# Side-chain swaps in a minibinder against an MmcQ/YjbR family protein

The target is an MmcQ/YjbR family DNA-binding protein from an Oscillospiraceae bacterium.

Target sequence: MTREELEIMILDRYGVRADYPFEDDLETGVFRHTGTGKWFALAMNINAQKLGKCEKMQTSVVNLKCAPEIIESLVGKEPGIYRAYHMNKLHWLTAVLSECTSDILSWLLDISYDLTRGKKKGLSH

Starting sequence of the 64-residue minibinder: ENYTKEEVLRLAERAEKFHNLTDDQKFTIKIALQMLKDSLDDVDEEDIQYFAEQLLEFIKELEQ

The predicted pose of the binder on its target:
Amino acid sequence: MTREELEIMILDRYGVRADYPFEDDLETGVFRHTGTGKWFALAMNINAQKLGKCEKMQTSVVNLKCAPEIIESLVGKEPGIYRAYHMNKLHWLTAVLSECTSDILSWLLDISYDLTRGKKKGLSH
Amino acid sequence: ENYTKEEVLRLAERAEKFHNLTDDQKFTIKIALQMLKDSLDDVDEEDIQYFAEQLLEFIKELEQ
């Protein structure tokens, strides 16, 4: 999947366009819930060496929020799924767009979107 | 572990001013600043504490 295809998928599924809040990095896109502003996806280009690969090549990735038990079941087992870069590795994962199927990405996107939909404030029951 | 969003924003602003930041540290700082500013009051506690821990570690390293 390309970055453009990811953006189209997110728009089609959730009605959300990427924001580009970084003036010095127009390749880093943020996907946020309308109203709350809570992030559910961060799309960026990273050097593959940061994921523990040997090659020095830029790769298109998306960081997604996920349950810790699901992250542990996927990292090292599902192609293209890595512990998050720049975010909490217990609660986010990094997915390499060229290595993941659209089925896996759409499933992980739904998980992230649902986990970040936000809690109603003051609900503790 | 018990840092507020506002405290973490101040840590990020302090860390940002160091001249010897690596590119990775710079990227993490800008992500923290933007996520915390974007999310208003709806940031998950675990993400706040993650950034607090990272920023404190950066500041310790860079001040020594």
């Amino acid at each position: 999947m390309t970055r453009e295809e990811l953006e189209i998928m997110i728009l089609d599924r959730y009605g959300v366009r990427a924001d580009y809040p970084f003036e010095d990095d127009l390749e880093t896109g943020v996907f946020r819930h309308t109203g709350t502003g809570k992030w559910f996806a961060l799309a960026m280009n990273i050097n593959a060496q940061k994921l523990g690969k040997c090659e020095k090549m830029q790769t298109s990735v998306v960081n997604l929020k996920c349950a810790p038990e699901i992250i542990e079941s996927l990292v090292g087992k599902e192609p293209g799924i890595y512990r998050a870069y720049h975010m909490n590795k217990l609660h986010w994962l990094t997915a390499v767009l060229s290595e993941c199927t659209s089925d896996i990405l759409s499933w992980l996107l739904d998980i992230s979107y649902d986990l970040t939909r936000g809690k109603k404030k003051g609900l503790s029951h | 572990e018990n840092y507020t969003k506002e405290e973490v924003l101040r840590l990020a602003e302090r860390a940002e001013k160091f001249h010897n930041l690596t590119d990775d540290q710079k990227f993490t700082i800008k992500i923290a600043l933007q996520m915390l500013k974007d999310s208003l009051d709806d940031v998950d506690e675990e993400d706040i504490q993650y950034f607090a821990e990272q920023l404190l570690e950066f500041i310790k390293e860079l001040e020594q």

All structures and binding effects described here are computed predictions rather than measurements.

1. The first variant changes the binder's aspartate 24 to glutamate and tyrosine 50 to proline. Asp24 contacts the target's Lys50, Tyr85 and His86, while Tyr50, in helix 3, lies against the target loop of His86, Met87 and Asn88. Predicted binding strength shrinks sharply, so the starting sequence remains the working design. Glu24 keeps the same partners, but Pro50 reaches only Asn88. Proline, which covers little surface and disrupts helices, is the likelier culprit, though the swaps are not separated.

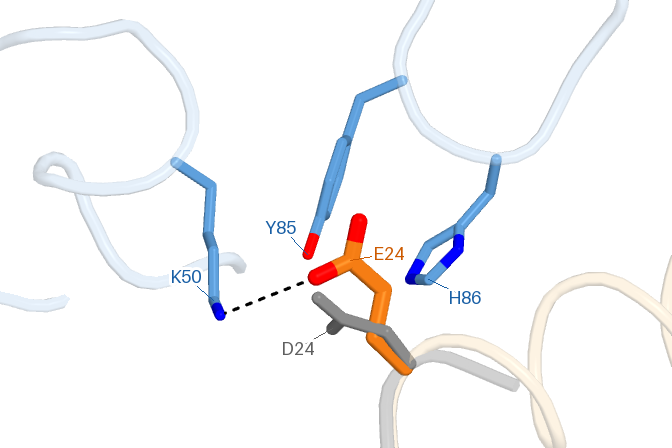
Aspartate 24 to glutamate, with the old side chain gray, the new one orange, and target Lys50, Tyr85 and His86 blue. Throughout, dashed lines are the polar contacts of just the one model drawn; the description keeps to bonds found in a majority of the models.

2. This variant takes glutamine 34 to serine and phenylalanine 51 to leucine. Gln34, in helix 2, rests on target Pro21, Phe22 and Trp39; Phe51, in helix 3, grazes target His86. The pair is predicted to be detrimental to binding and is dropped. Ser34 keeps its neighbours, Leu51 has no lasting contact, and binder Ile31 leaves target Phe22 and Leu42. The smaller side chains may loosen the hydrophobic packing.

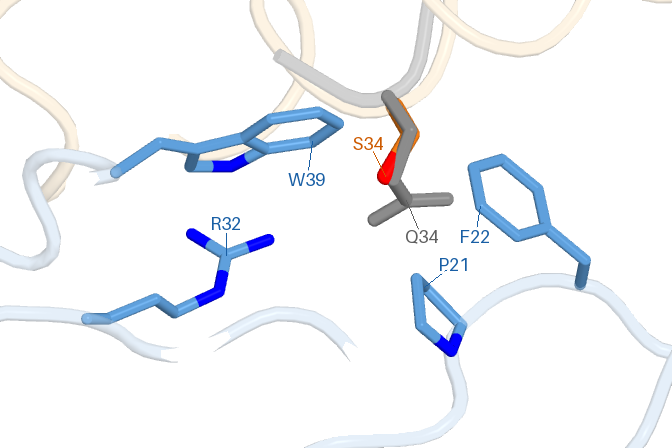
Glutamine 34 to serine, with target Pro21, Phe22, Arg32 and Trp39.

3. Swapping aspartate 41 to glutamate lengthens a loop residue that only brushes target Lys121. The computed call is no change, and the working design stands. Glu41 finds no stable partner, which suggests a peripheral position.

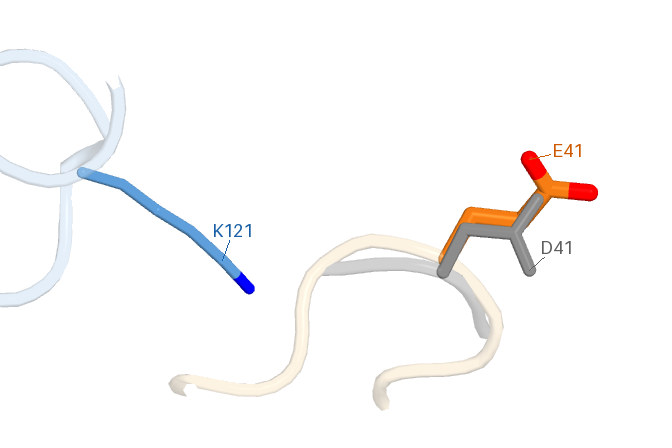
Aspartate 41 to glutamate, with target Lys121.

4. The swap of aspartate 42 to alanine alters a loop residue that forms a salt bridge with target Lys38. The predicted verdict is a loss, and Asp42 stays. Ala42 merely skims target Thr36, and the binder shifts on the target. Aspartate may help position this loop, although its charge need not be the reason.

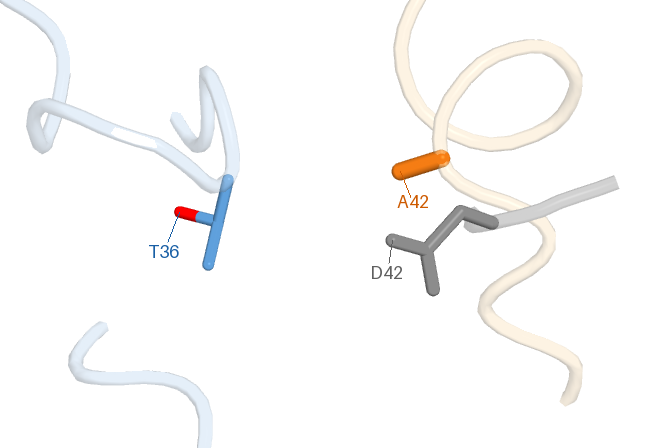
Aspartate 42 to alanine near target Thr36, with the old binder laid onto the new pose.

5. Next is isoleucine 31 to tryptophan, at a helix 2 position nestled against target Phe22, Trp39 and Leu42. The binder is expected to bind far less avidly, and the swap is discarded. No reliable bound arrangement emerges, so the new contacts are unknown. The indole is plausibly too bulky for this hydrophobic patch.

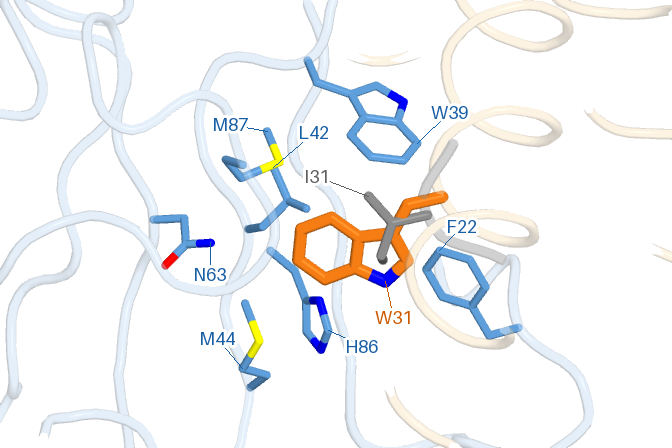
Isoleucine 31 to tryptophan, with target Phe22, Trp39, Leu42 and His86.

6. This variant changes phenylalanine 27 to threonine and threonine 28 to glutamate, both in helix 2. Phe27 leans on target Met44 and His86, and binder Thr28 hydrogen-bonds to that histidine. In brief, the prediction is much worse, and neither swap is kept. Both new residues touch His86, but the Met44 contact and the hydrogen bond are gone. Either loss could contribute.

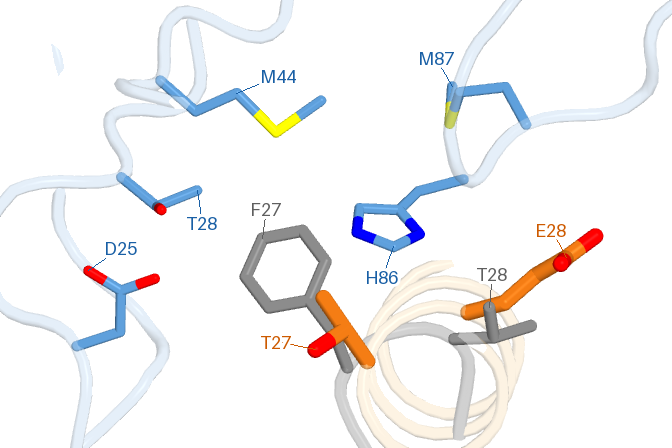
Phenylalanine 27 to threonine and threonine 28 to glutamate, with target Met44 and His86.

7. Swapping tyrosine 50 to arginine replaces the ring lying along target His86, Met87 and Asn88. Modelled binding strength falls steeply, and the swap is rejected. The binder cannot be placed with confidence. A flexible, charged chain is probably a poor substitute for an aromatic face on this loop.

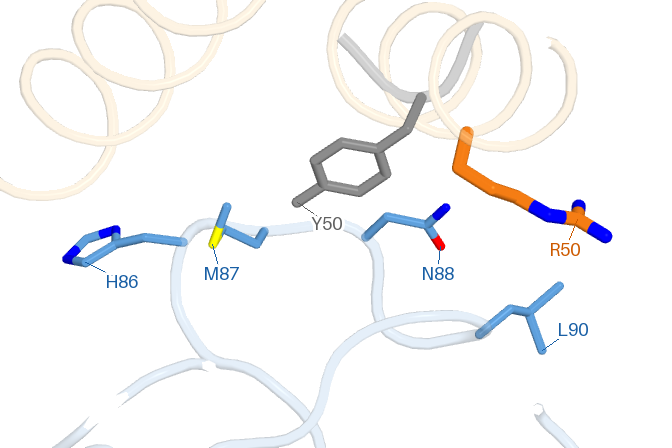
Tyrosine 50 to arginine, with target His86, Met87, Asn88 and Leu90.

8. The same position, facing the same target loop, now goes from tyrosine 50 to tryptophan. The swap is predicted to be beneficial for binding and enters the working design. Trp50 keeps target His86, Met87 and Asn88. Binder Asp47 gains a hydrogen bond to Asn88, while binder Asp24 loses its bond to target Tyr85. The broader ring probably covers the loop more fully.

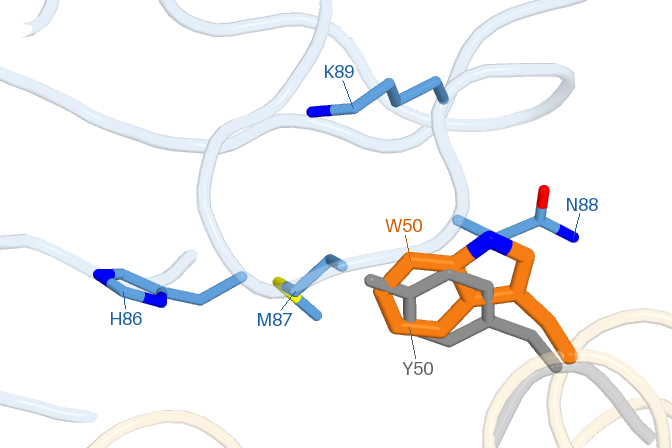
Tyrosine 50 to tryptophan, with target His86, Met87, Asn88 and Lys89.

9. The swap of leucine 40 to tyrosine concerns a loop residue in faint contact with target Thr36. The predicted call is no change, so Leu40 remains. Tyr40 is equally marginal, and its ring apparently finds little to engage.

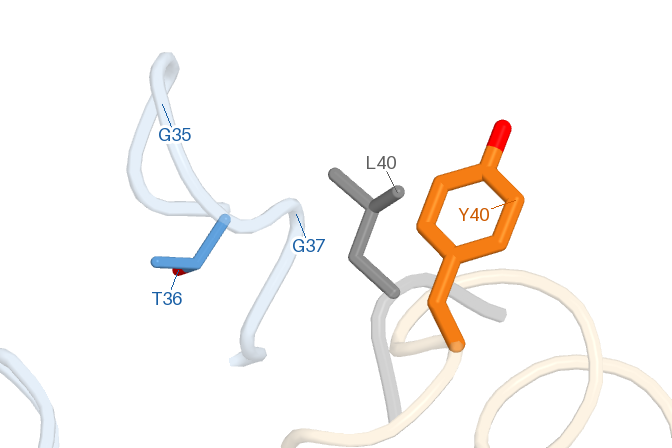
Leucine 40 to tyrosine, with target Gly35, Thr36 and Gly37.

10. Changing the binder's aspartate 24 to tyrosine replaces a helix 2 residue that pairs with target Lys50 and touches His86. The computed verdict is neutral, and the swap is not adopted. Tyr24 gives up the salt bridge and lies against target Tyr85 and His86, so new packing may offset the lost charge pair.

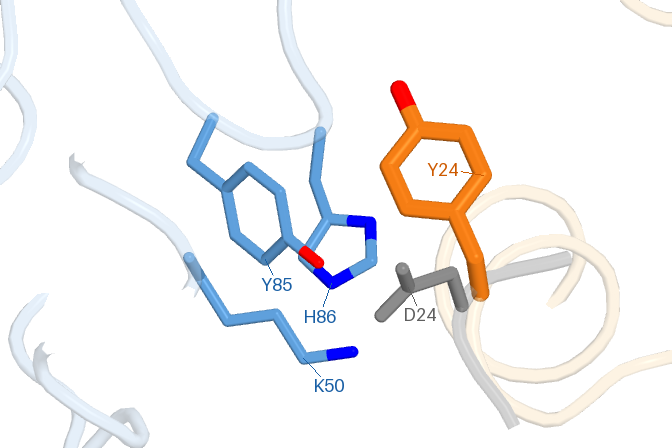
Aspartate 24 to tyrosine, with target Lys50, Tyr85 and His86.

11. This variant takes aspartate 42 to histidine and aspartate 47 to leucine. Asp42 contacts target Thr36 and Lys38; Asp47, in helix 3, pairs with target Lys65 and hydrogen-bonds to Asn88 and Trp92. The binder is expected to bind much as before, and both aspartates stay. Neither new residue holds a contact, and further salt bridges lapse, while binder Phe27, Ile31 and Met35 gain packing. The contacts do not clearly explain this tolerance.

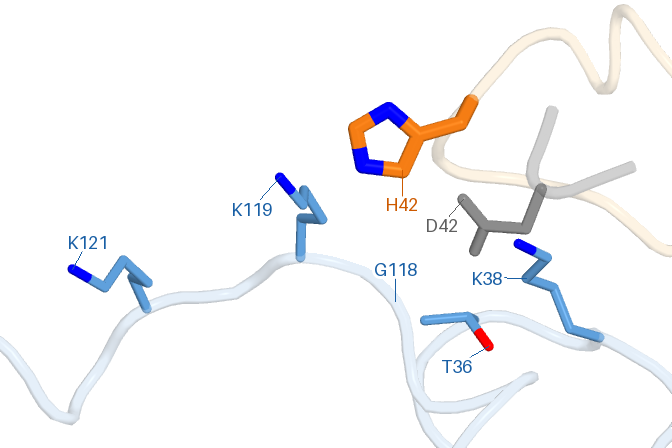
Aspartate 42 to histidine, with target Thr36, Lys38 and Lys121.

12. Here the swaps are phenylalanine 27 to methionine and phenylalanine 51 to tyrosine. Phe27 sits against target Met44 and His86, the latter only just within reach of Phe51. In a word, the prediction is better, and both swaps join the working design. Met27 preserves both contacts, Tyr51 hydrogen-bonds to the His86 backbone, and binder Ile31 trades target Phe22 for His86. The added hydroxyl is an attractive explanation, but methionine's flexible fit may also contribute.

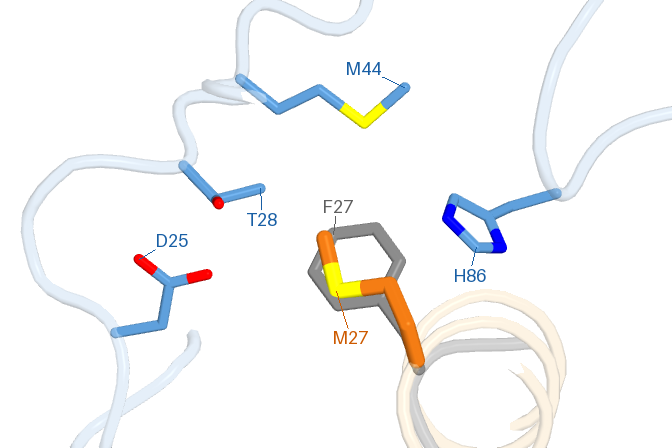
Phenylalanine 27 to methionine, with target Asp25, Thr28, Met44 and His86.

13. The next variant changes methionine 27 to leucine and tryptophan 50 to valine. Met27 meets target Met44 and His86, and Trp50 spans target His86 to Asn88. Predicted binding strength drops greatly, and the variant is set aside. Leu27 retains both partners, whereas Val50 reaches only Asn88, and several salt bridges disappear elsewhere. Uncovering the loop is the likelier cause, consistent with the proline variant.

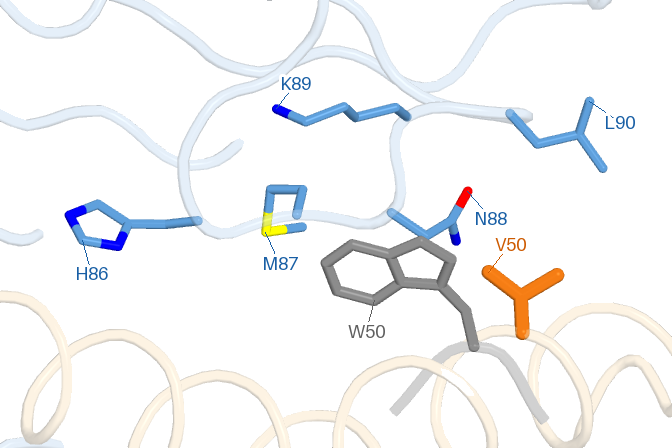
Tryptophan 50 to valine, with target His86, Met87 and Asn88.

14. The swap of aspartate 42 to alanine recurs in the current working design, where Asp42 rests against target Lys38. It is predicted to be strongly detrimental to binding and is not kept. Ala42 grazes target Thr36, the binder moves again, and its Asp44 loses salt bridges to target Lys38 and Lys65. Since the histidine variant is tolerated, the cause may be displacement of the loop more than any contact of Asp42 itself.

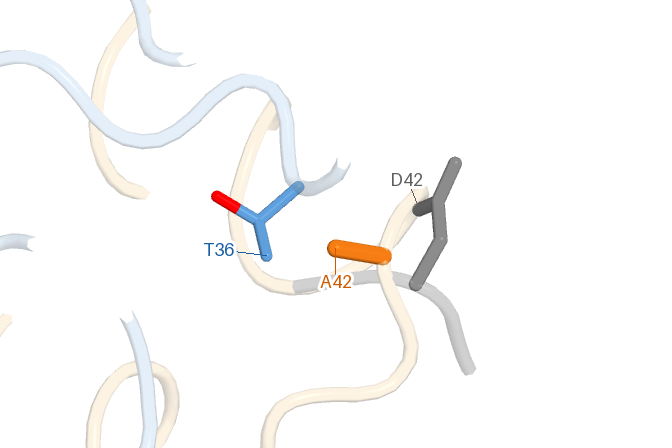
Aspartate 42 to alanine beside target Thr36, with the old binder superposed on the new pose.

15. This variant changes lysine 5 to tyrosine and glutamine 34 to glutamate. Lys5, in helix 1, has no persistent target contact, while Gln34 lies on target Pro21, Phe22 and Trp39. The modelled call is no change, and neither swap is carried forward. Tyr5 stays unengaged; Glu34 keeps the packing and adds a salt bridge to target Arg32. That pairing may only repay the cost of stripping water from the charges.

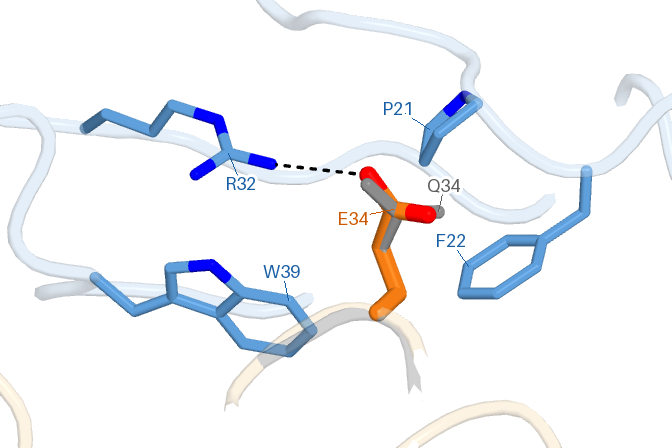
Glutamine 34 to glutamate, with target Pro21, Phe22, Arg32 and Trp39.

16. The swaps are now isoleucine 31 to tyrosine and aspartate 41 to histidine. Ile31 contacts target Trp39, Leu42 and His86, and Asp41 has no regular partner. The predicted verdict is a large loss, leaving the working design unchanged. Tyr31 gains target Phe22 and Met44 but leaves Trp39. His41 hydrogen-bonds to target Arg32 and the Gly37 backbone, while binder Asp38 loses its Arg32 salt bridge. Despite the added contacts, crowding at position 31 or competition for Arg32 could be responsible.

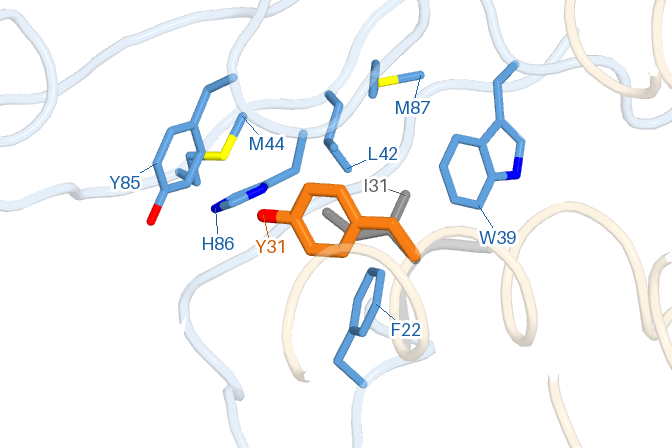
Isoleucine 31 to tyrosine, with target Phe22, Trp39, Leu42, Met44 and His86.

17. This variant takes aspartate 42 to asparagine and tyrosine 51 to glutamate. Asp42 touches target Lys38, and Tyr51 bonds to the backbone of target His86. The binder is expected to bind much less avidly, so both swaps are dropped. It settles differently, with Asn42 on target Thr36, Glu51 disengaged, and binder Asp44 and Glu46 no longer paired with target Lys65. Both the altered loop and the missing hydrogen bond may matter.

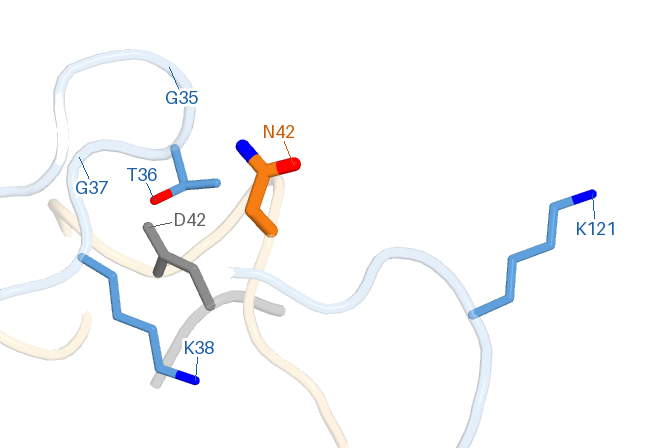
Aspartate 42 to asparagine, with target Thr36, Gly37 and Lys38.

18. Next come leucine 40 to tryptophan and tyrosine 51 to histidine. Leu40 now lacks a consistent contact, while Tyr51 bonds to the target's His86 backbone. Summed up in a word, the prediction is neutral, and the working design stands. Trp40 remains unengaged and His51 only brushes His86. The Tyr51 hydrogen bond therefore seems dispensable here, perhaps because a ring remains or because new packing by the binder's loop compensates.

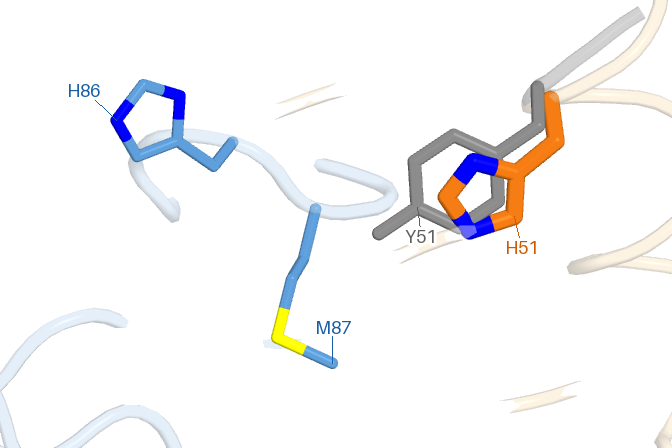
Tyrosine 51 to histidine, with target His86 and Met87.

19. This variant changes isoleucine 31 to serine and glutamate 46 to asparagine. Ile31 sits among target Trp39, Leu42 and His86; Glu46, in helix 3, pairs with target Lys65 and contacts Asn88 and His91. Computed binding strength shrinks sharply, and the variant is rejected. Ser31 makes only a hydrogen bond to His86, while binder Thr28 and Tyr51 lose theirs. Asn46 keeps its partners, with a hydrogen bond replacing the salt bridge. Lost hydrophobic packing is a likely cause, though the lost charge may add to it.

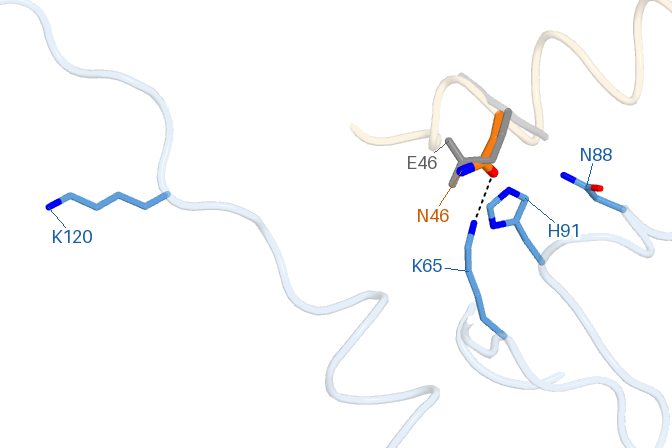
Glutamate 46 to asparagine, with target Lys65, Asn88 and His91.

The best design overall is variant 12, which carries phenylalanine 27 to methionine, tyrosine 50 to tryptophan and phenylalanine 51 to tyrosine. It is predicted to bind far better than the starting design, and its interface is modelled with confidence.

Final sequence: ENYTKEEVLRLAERAEKFHNLTDDQKMTIKIALQMLKDSLDDVDEEDIQWYAEQLLEFIKELEQ

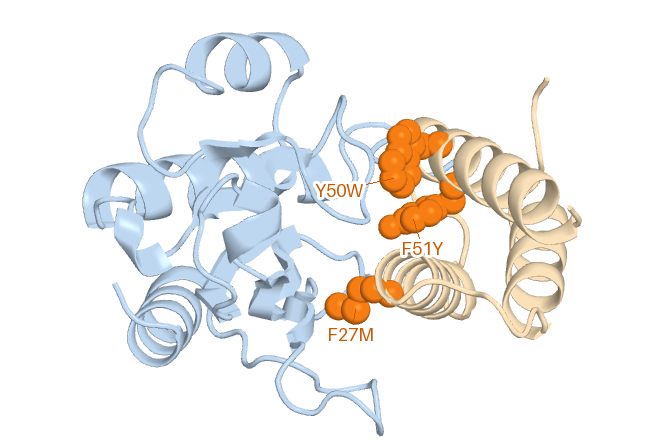
The final complex, with the target pale blue, the binder pale orange and the side chains that differ from the start as orange spheres.

The predictions favor a binder that covers the target's His86 to Asn88 loop and the hydrophobic patch around Trp39 and Leu42. Binder position 50 calls for a broad aromatic side chain, with tryptophan the best of those tried. Position 31 suits a medium-sized aliphatic residue such as isoleucine. Methionine at 27 and tyrosine at 51 are favored as a pair, and join binder Thr28 around target His86.

Around this centre, binder Asp38, Asp44, Glu46 and Asp47 complement the target's Arg32, Lys38 and Lys65, and binder Lys30 pairs with target Asp24 and Asp25. Individual salt bridges appear negotiable, and binder positions 5, 24, 34, 40, 41 and 47 each accept at least one swap with little predicted effect.

The predictions argue against tryptophan at binder position 31, arginine at 50 and alanine at 42, each tested alone. On the weaker evidence of paired swaps, they also disfavor tyrosine or serine at 31, proline or valine at 50, threonine at 27 with glutamate at 28, serine at 34 with leucine at 51, and asparagine at 42 with glutamate at 51.